The binder covered a patch of the bacterial molybdopterin synthase sulfur carrier subunit where strands presented hydrophobic side chains, bordered by loops and a helix bearing a mixture of charged, polar and nonpolar groups. The binder itself was a helical miniprotein of 78 residues.

Target sequence: MATVTVRVYLTEAFKQGPIPLSATTCIEALRRLVTEYPVLKGVILTEEMKLKRDYIYLLNGKSIEFLGKEDTLLKDGDTISLFPPIGGG

Starting binder sequence: SMRRELVELSEQAVAQGDVRAAKEIAAVLFREGFVEEAGRGIKELRRRHPEAYRRNRYLFDRSTNPEFLALVREAEAQ

Co-folded model of the target and the binder:
Amino acid sequence: MATVTVRVYLTEAFKQGPIPLSATTCIEALRRLVTEYPVLKGVILTEEMKLKRDYIYLLNGKSIEFLGKEDTLLKDGDTISLFPPIGGG
Amino acid sequence: SMRRELVELSEQAVAQGDVRAAKEIAAVLFREGFVEEAGRGIKELRRRHPEAYRRNRYLFDRSTNPEFLALVREAEAQ
């Protein structure tokens, strides 16, 4: 289990600073984030709590699609950055 | 600061040739008012990775924000 920081770059509707979380994988971290902030359900994950095809999920600046996707392992001090889908904005 | 964070992420995506990530970061930069930084990211992406940019240019056309699309076209003209 790793302590990580999540940054969500959504519109004005979600204006939180960096959010500390403890998780082992990227998908676990995102699911915990949605549990803590229910407004993000269906926004950063599907209604089935899976990665959204159009969303950008960066681990330390690198898209997780080039890593292990949902099963990408986390380390202490990692930063996850979330960017809205095409047309946001 | 948010501007510095986004610029760093933009530069990382550009350096990696990750057009999809670079485009979404540019859109966020633009939305937050960091217009020059957004345009720079698009211009550098195209300059450093012209084939990756060409193959993925269609991603920019999916934006419904005409001002962002104008920024993209402006950056391409330079």

Every structure and binding outcome described here was computed, not measured.

In the starting model, L6 and L9 of binder helix 1 lay against target Y9 and F83, while I25 and V28 of helix 2 also met F83. Binder E5 and R20 formed salt bridges with target R7 and E65, respectively. Each variant was made from the best design so far, called the parent sequence, and compared with it. Edits always refer to binder residues.

The first variant carried L6→I/A21→F. Binder L6 had rested on target Y9 and F83, and A21, in helix 2, had grazed target I56 and L58. The variant was predicted to lose much of its affinity, and it could not be placed reliably on the target. Phenylalanine may have been too large for the space around alanine, or isoleucine, which branches next to the backbone, may have fitted the aromatic rings poorly.

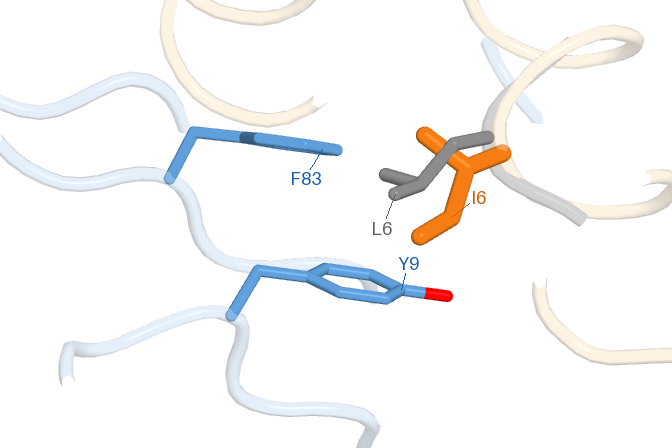
L6→I overlaid on the parent pose near target Y9 and F83, with the old side chain gray, the new one orange and target residues blue. Here and below, any dashes link polar atoms that lie close in one sampled model; a bond that most other predictions lack is treated as absent in the text.

In L6→V/S63→K, the same leucine was shortened, and a loop serine that had brushed target G87 became lysine. The predicted effect on binding was unfavorable. The binder shifted, with V6 keeping target F83 but losing Y9, and K63 just reaching target D54. Valine was probably too short to span both rings.

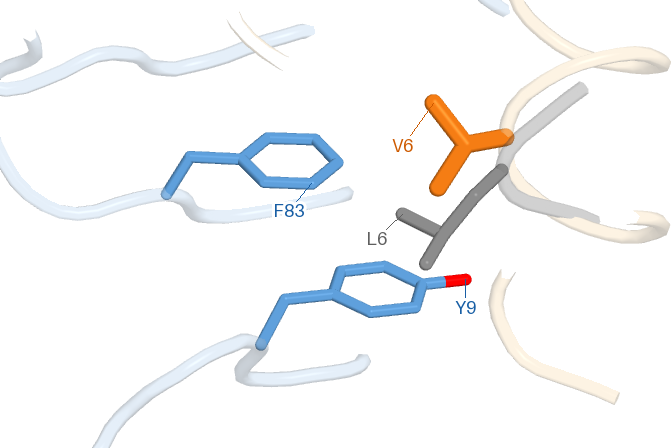
L6→V beside target Y9 and F83.

L9→S/E32→D altered the other helix 1 leucine lying on target Y9 and F83, along with a helix 2 glutamate that had no consistent partner. With these swapped in, the design ended up a far weaker binder in the prediction, and no dependable binding arrangement emerged. A small, polar serine would be expected to leave the two rings poorly covered.

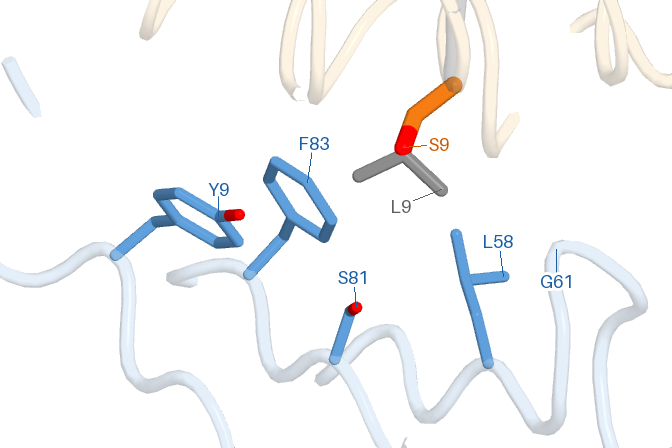
L9→S overlaid on the parent pose, with target Y9, L58, G61, S81 and F83.

Q16→R/R62→E changed the charge at two peripheral positions. Q16, in helix 1, had lightly touched target G61 and K62, and R62, in helix 4, had skimmed target G87. Following these edits, the target was predicted to be bound far worse than by the parent sequence. The binder's placement was uncertain. Repulsion between the new arginine and target K62 was one possible cause.

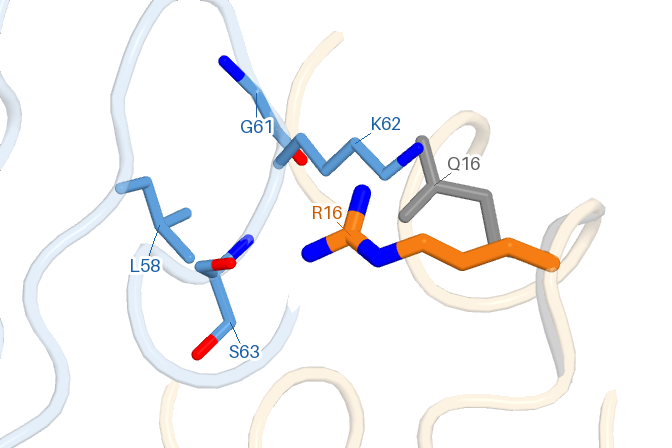
Q16→R overlaid on the parent pose, with target L58, G61, K62 and S63.

L9→E/E24→Y/L59→I replaced the leucine on target Y9 and F83, a helix 2 glutamate on target I56, and a helix 4 leucine with no lasting target contact. With these edits, the modelled binder held the target much less firmly and found no convincing position. Burying a carboxylate against aromatic rings is costly, which made L9→E a likely contributor, although the bulky tyrosine could also have interfered.

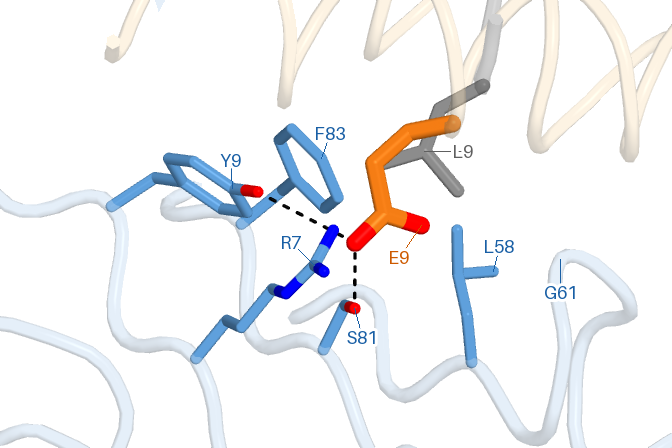
L9→E among target R7, Y9, L58, G61, S81 and F83.

R31→W/R62→M exchanged two arginines for hydrophobic residues. R31, in helix 2, had hydrogen-bonded to the backbone of target Y9 and leaned on T11, while R62 had just reached target G87. This variant was predicted to suffer a large loss of affinity. W31 lay against target L10 instead, and M62 still only grazed G87. Contacts gained elsewhere, including binder I25 on target L58, did not compensate. The large, rigid indole may have suited this target loop poorly.

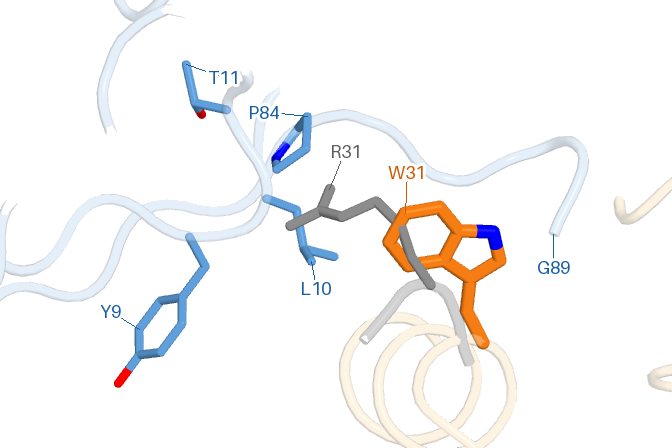
R31→W with target Y9, L10, T11, P84 and G89.

Q16→N/R20→K/R31→G shortened three side chains. Q16 had bordered target G61 and K62, R20 in helix 2 had engaged target I56 and E65, and R31 had met target Y9 and T11. The computed effect was unfavorable. In a shifted pose, N16 hydrogen-bonded to the backbone of target N60, K20 kept the E65 salt bridge but traded I56 for F66, and G31 had no stable partner. Binder I25 also left target F83, a hydrophobic loss that may have outweighed the new contacts.

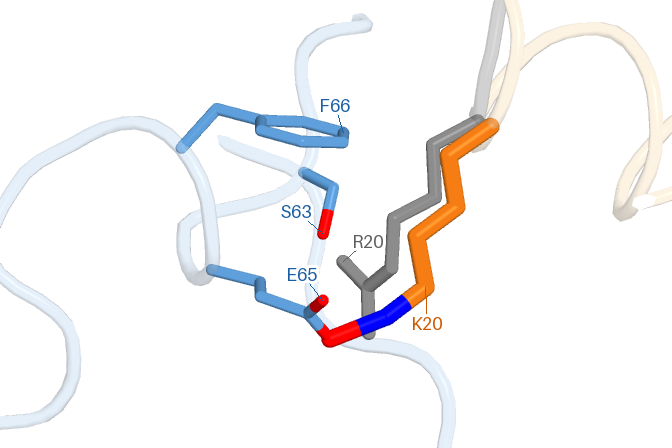
R20→K near target S63, E65 and F66, with the old binder overlaid on the new pose.

R4→E/K23→A/R62→A removed three positive side chains. Neither R4 in helix 1 nor K23 in helix 2 had engaged the target consistently, and R62 had only brushed target G87. With these swapped in, the design ended up a stronger predicted binder. A62 and the unchanged binder A27 now settled against target I86, which A23 also touched lightly, while E4 remained without a partner. Trimming long, charged side chains plausibly let the isoleucine nestle against a nonpolar surface, although no single edit could be credited. This variant became the parent sequence.

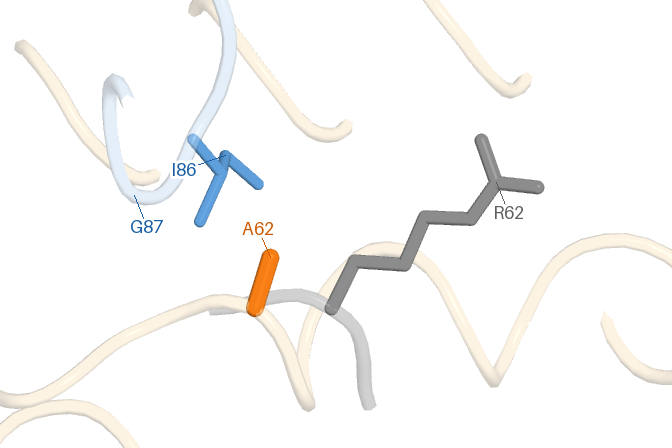
R62→A beside target I86 and G87.

In E5→Q/I25→D, the helix 1 glutamate had formed a salt bridge with target R7 and a hydrogen bond with Y9, and the isoleucine had rested on target F83. Following these edits, the target was expected to be bound far worse than by the parent sequence. No trustworthy pose was obtained. Glutamine could not form the salt bridge, but placing a charged aspartate against the phenylalanine was probably the greater penalty.

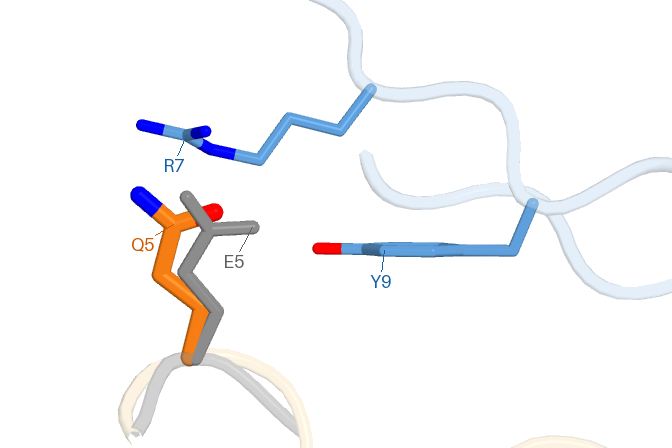
E5→Q overlaid on the parent pose, with target R7 and Y9.

L9→F/A27→L enlarged two nonpolar residues, the first facing target Y9 and F83 and the second, in helix 2, facing target I86. With these edits, the binder held the target far less firmly in the prediction, and its position was unresolved. Either site may have lacked room for a larger group, however hydrophobic.

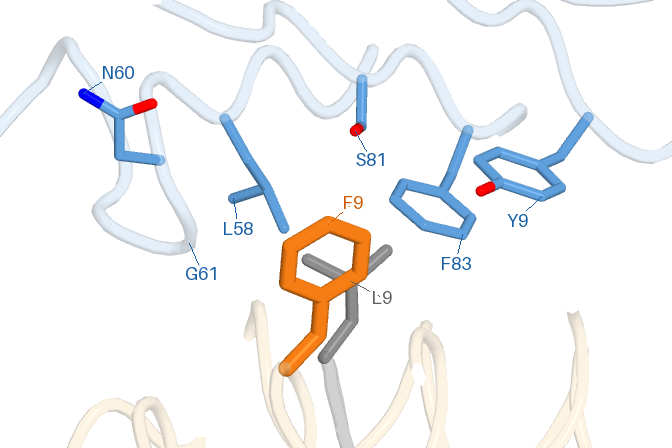
L9→F among target Y9, L58, N60, G61, S81 and F83.

L9→K/Q12→R/E24→W again replaced the leucine on target Y9 and F83. Q12, in helix 1, had skirted target N60 and G61. E24 by now lay along target I56, P85 and I86, with a hydrogen bond to the I86 backbone. The variant was predicted to lose a great deal of affinity and had no well-defined pose. A buried lysine charge and crowding by tryptophan were both reasonable explanations.

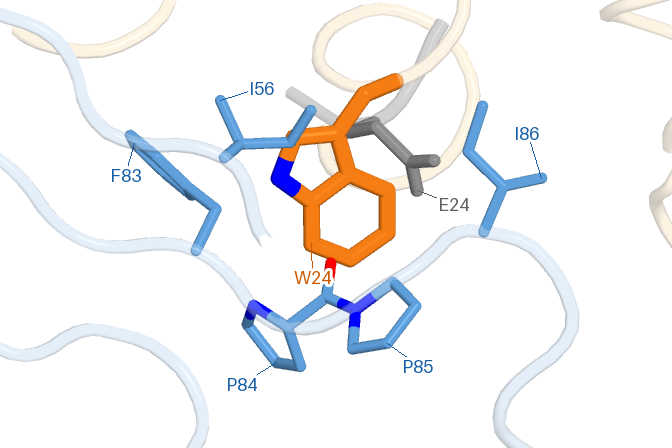
E24→W with target I56, F83, P84, P85 and I86.

D18→A/A77→S changed a loop aspartate that had rested against target F66 and a helix 5 alanine outside the interface. The pair was computed to be unfavorable for binding. Neither new residue held a contact with the target. Loss of the F66 contact was the simplest explanation, though aspartate might also have helped shape the loop between the first two helices.

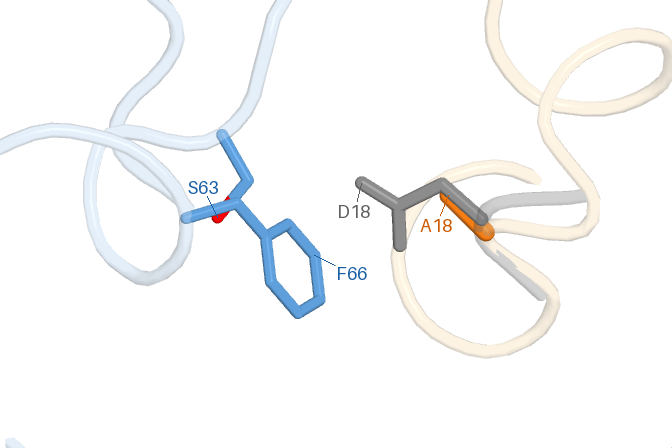
D18→A near target S63 and F66.

D18→S/E24→Q neutralized the aspartate on target F66 and the glutamate on target I56, P85 and I86. Once these were swapped in, the design ended up a weaker binder in the calculation. S18 only skimmed target K62, S63 and F66. Q24 kept the glutamate's contacts and added target F83 and P84, including a hydrogen bond to the P84 backbone, while binder R20 lost its bond to the backbone of target D54. Loosening around the binder loop may have outweighed the additions.

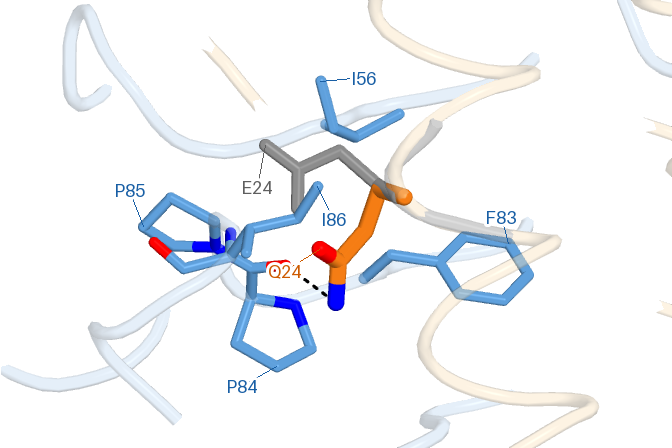
E24→Q with target I56, F83, P84, P85 and I86.

V14→I/E24→S enlarged a helix 1 valine that had no regular target contact and shortened the glutamate lying along target I56, P85 and I86. Following these edits, the target was predicted to be bound far better than by the parent sequence. I14 stayed out of the interface, and S24 exchanged the glutamate's contacts for a hydrogen bond to the backbone of target P84. A small hydroxyl may have satisfied this loop without the cost of burying a charge, although an effect of I14 within the binder could not be excluded. Both edits were carried forward into the new parent sequence.

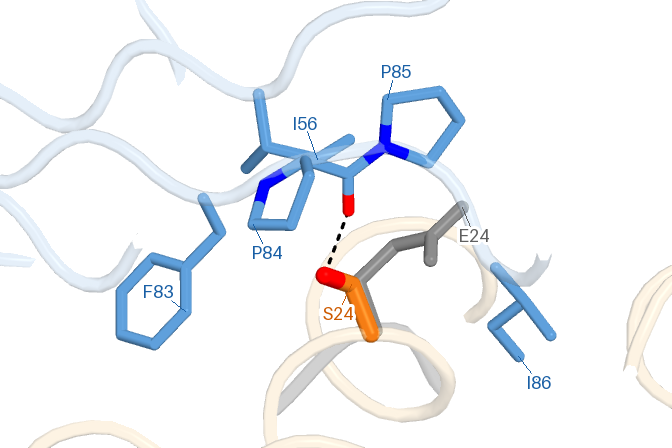
E24→S with target I56, F83, P84, P85 and I86.

In M2→L/E5→M/R31→A, the helix 1 methionine had grazed target Y9, E5 had lain against target R7 and hydrogen-bonded to Y9, and R31 had leaned on target T11. With these edits, the modelled binder held the target about as firmly as before, and the parent sequence was retained. L2 met target Y9, M5 lay along R7, and binder A31 and V28 both reached target L10. Nonpolar contacts apparently could stand in for polar ones at this edge.

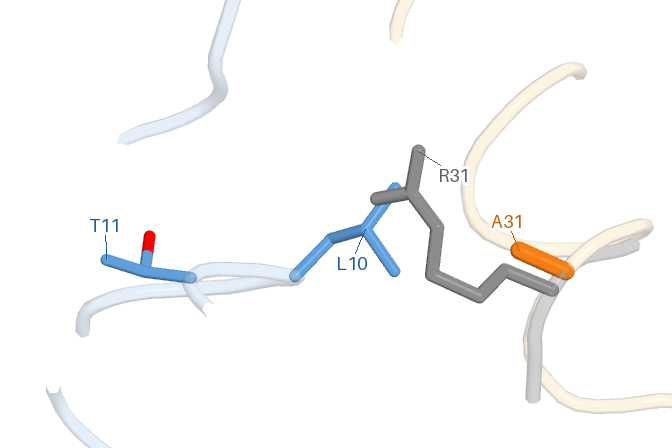
R31→A beside target L10 and T11.

L9→N/D18→V/F68→Y replaced the leucine on target Y9 and F83, the aspartate on target F66, and a helix 5 phenylalanine outside the interface. The variant was predicted to lose affinity sharply. N9 touched target L58 and F83 but no longer Y9, whereas V18 stayed on F66. Binder E5 lost its hydrogen bond to target Y9, and binder A27 and F60 parted from target I86. The polar amide was probably a poor substitute for leucine, as every other replacement there had seemed to be.

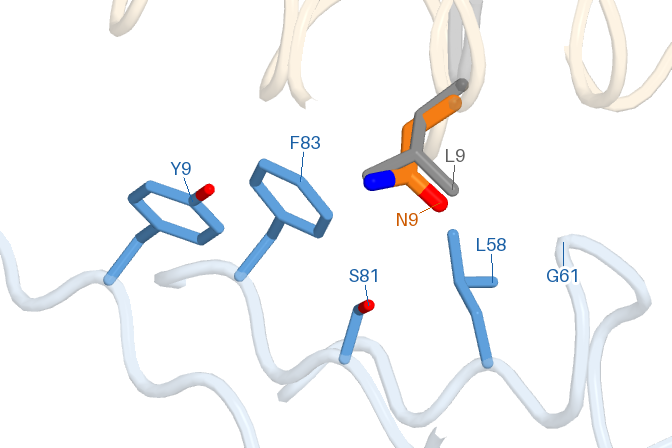
L9→N among target Y9, L58, G61, S81 and F83.

E5→D/Q12→A/R31→D shortened the glutamate at target R7 and Y9, the glutamine near target N60 and G61, and the arginine on target T11. The combination had essentially no predicted effect and was not carried forward. D5 formed a salt bridge with target R7, A12 grazed G61, D31 remained on T11, and binder V28 gained contact with target Y9. Tolerance of a charge reversal suggested that position 31 did not need to be positive.

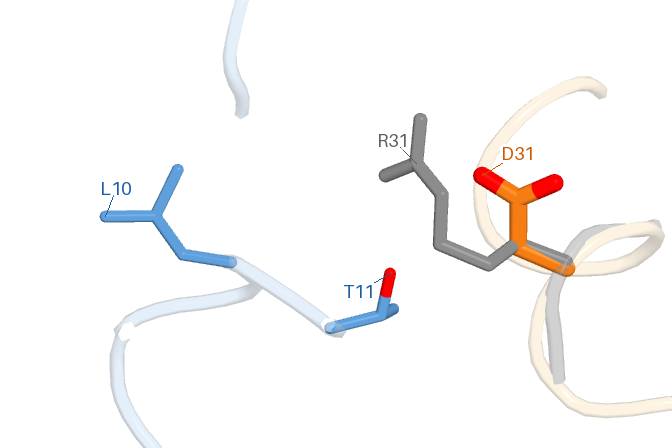
R31→D beside target L10 and T11.

In L6→V/I25→L/R31→Y, the leucine had covered target Y9 and F83, the isoleucine had met F83, and the arginine had touched T11. With these swapped in, the design ended up a much weaker predicted binder. V6 retained only target Y9, L25 stayed on F83, and Y31 moved to L10. Elsewhere, binder E5, R20 and A27 lost their packing against target R7, I56 and I86, respectively. Valine again reached just one ring, and an aromatic residue at position 31 again accompanied a large loss, so both may have contributed.

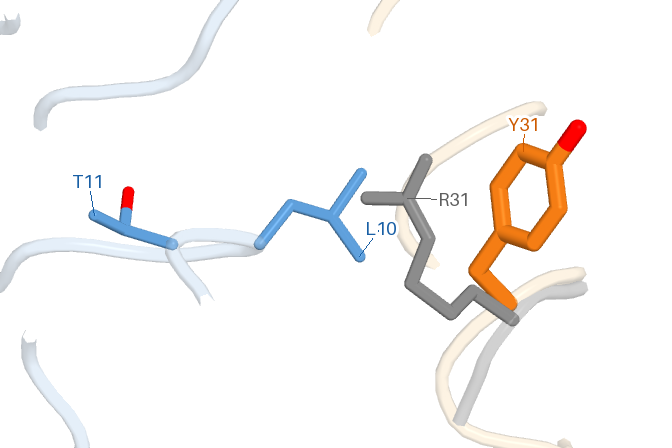
R31→Y beside target L10 and T11.

E5→D/Q12→Y shortened the glutamate that had engaged target R7 and Y9 and put a ring where glutamine had brushed target N60 and G61. Following these edits, the target was expected to be bound about as well as by the parent sequence, which was kept. D5 made only glancing contact with target R7 and Y9, while Y12 lay on target G61 and K62, and binder V28 reached target Y9. The gains and losses may have cancelled, or both positions may simply have mattered little.

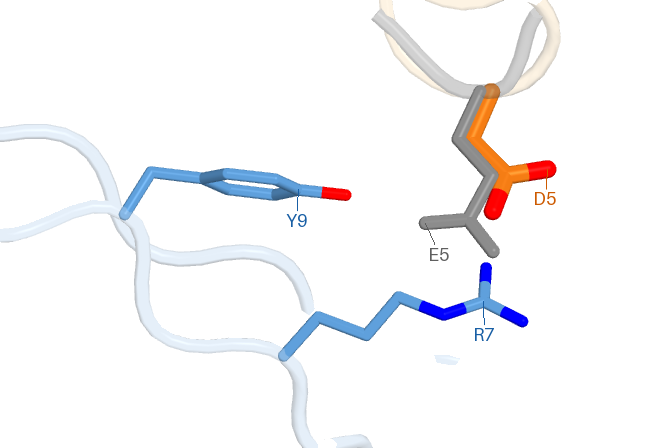
E5→D beside target R7 and Y9.

The best design overall was therefore R4→E/V14→I/K23→A/E24→S/R62→A. It was predicted to bind far better than the starting design, with a confidently modelled interface.

Final binder sequence: SMREELVELSEQAIAQGDVRAAASIAAVLFREGFVEEAGRGIKELRRRHPEAYRRNRYLFDASTNPEFLALVREAEAQ

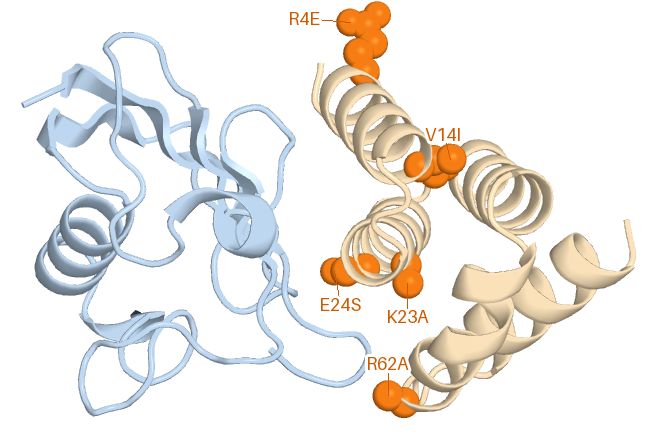
The whole final complex, with the target pale blue, the binder pale orange and side chains that differ from the start shown as orange spheres.

Because every variant combined edits, the preferences of individual positions remained inferences. The predictions favored a closely fitted aliphatic core, with binder L6 and L9 spanning target Y9 and F83, and binder I25 and V28 adding cover on F83. Along the target loop from P84 to I86 they favored small side chains: serine at binder position 24 to bond with the backbone, and alanines at 23, 27 and 62, the last two joining binder F60 around target I86. At the rim they favored keeping binder Q16 at target G61 and K62, D18 on target F66, and R20 on target I56.

Binder positions 2, 5, 12 and 31 accepted varied chemistry without a predicted gain. The changes to avoid, on this evidence, were polar, charged or aromatic replacements for L9, valine or isoleucine at position 6, a charge at 25, loss of the aspartate at 18, a larger residue at 27, and aromatic rings at 21, 24 or 31.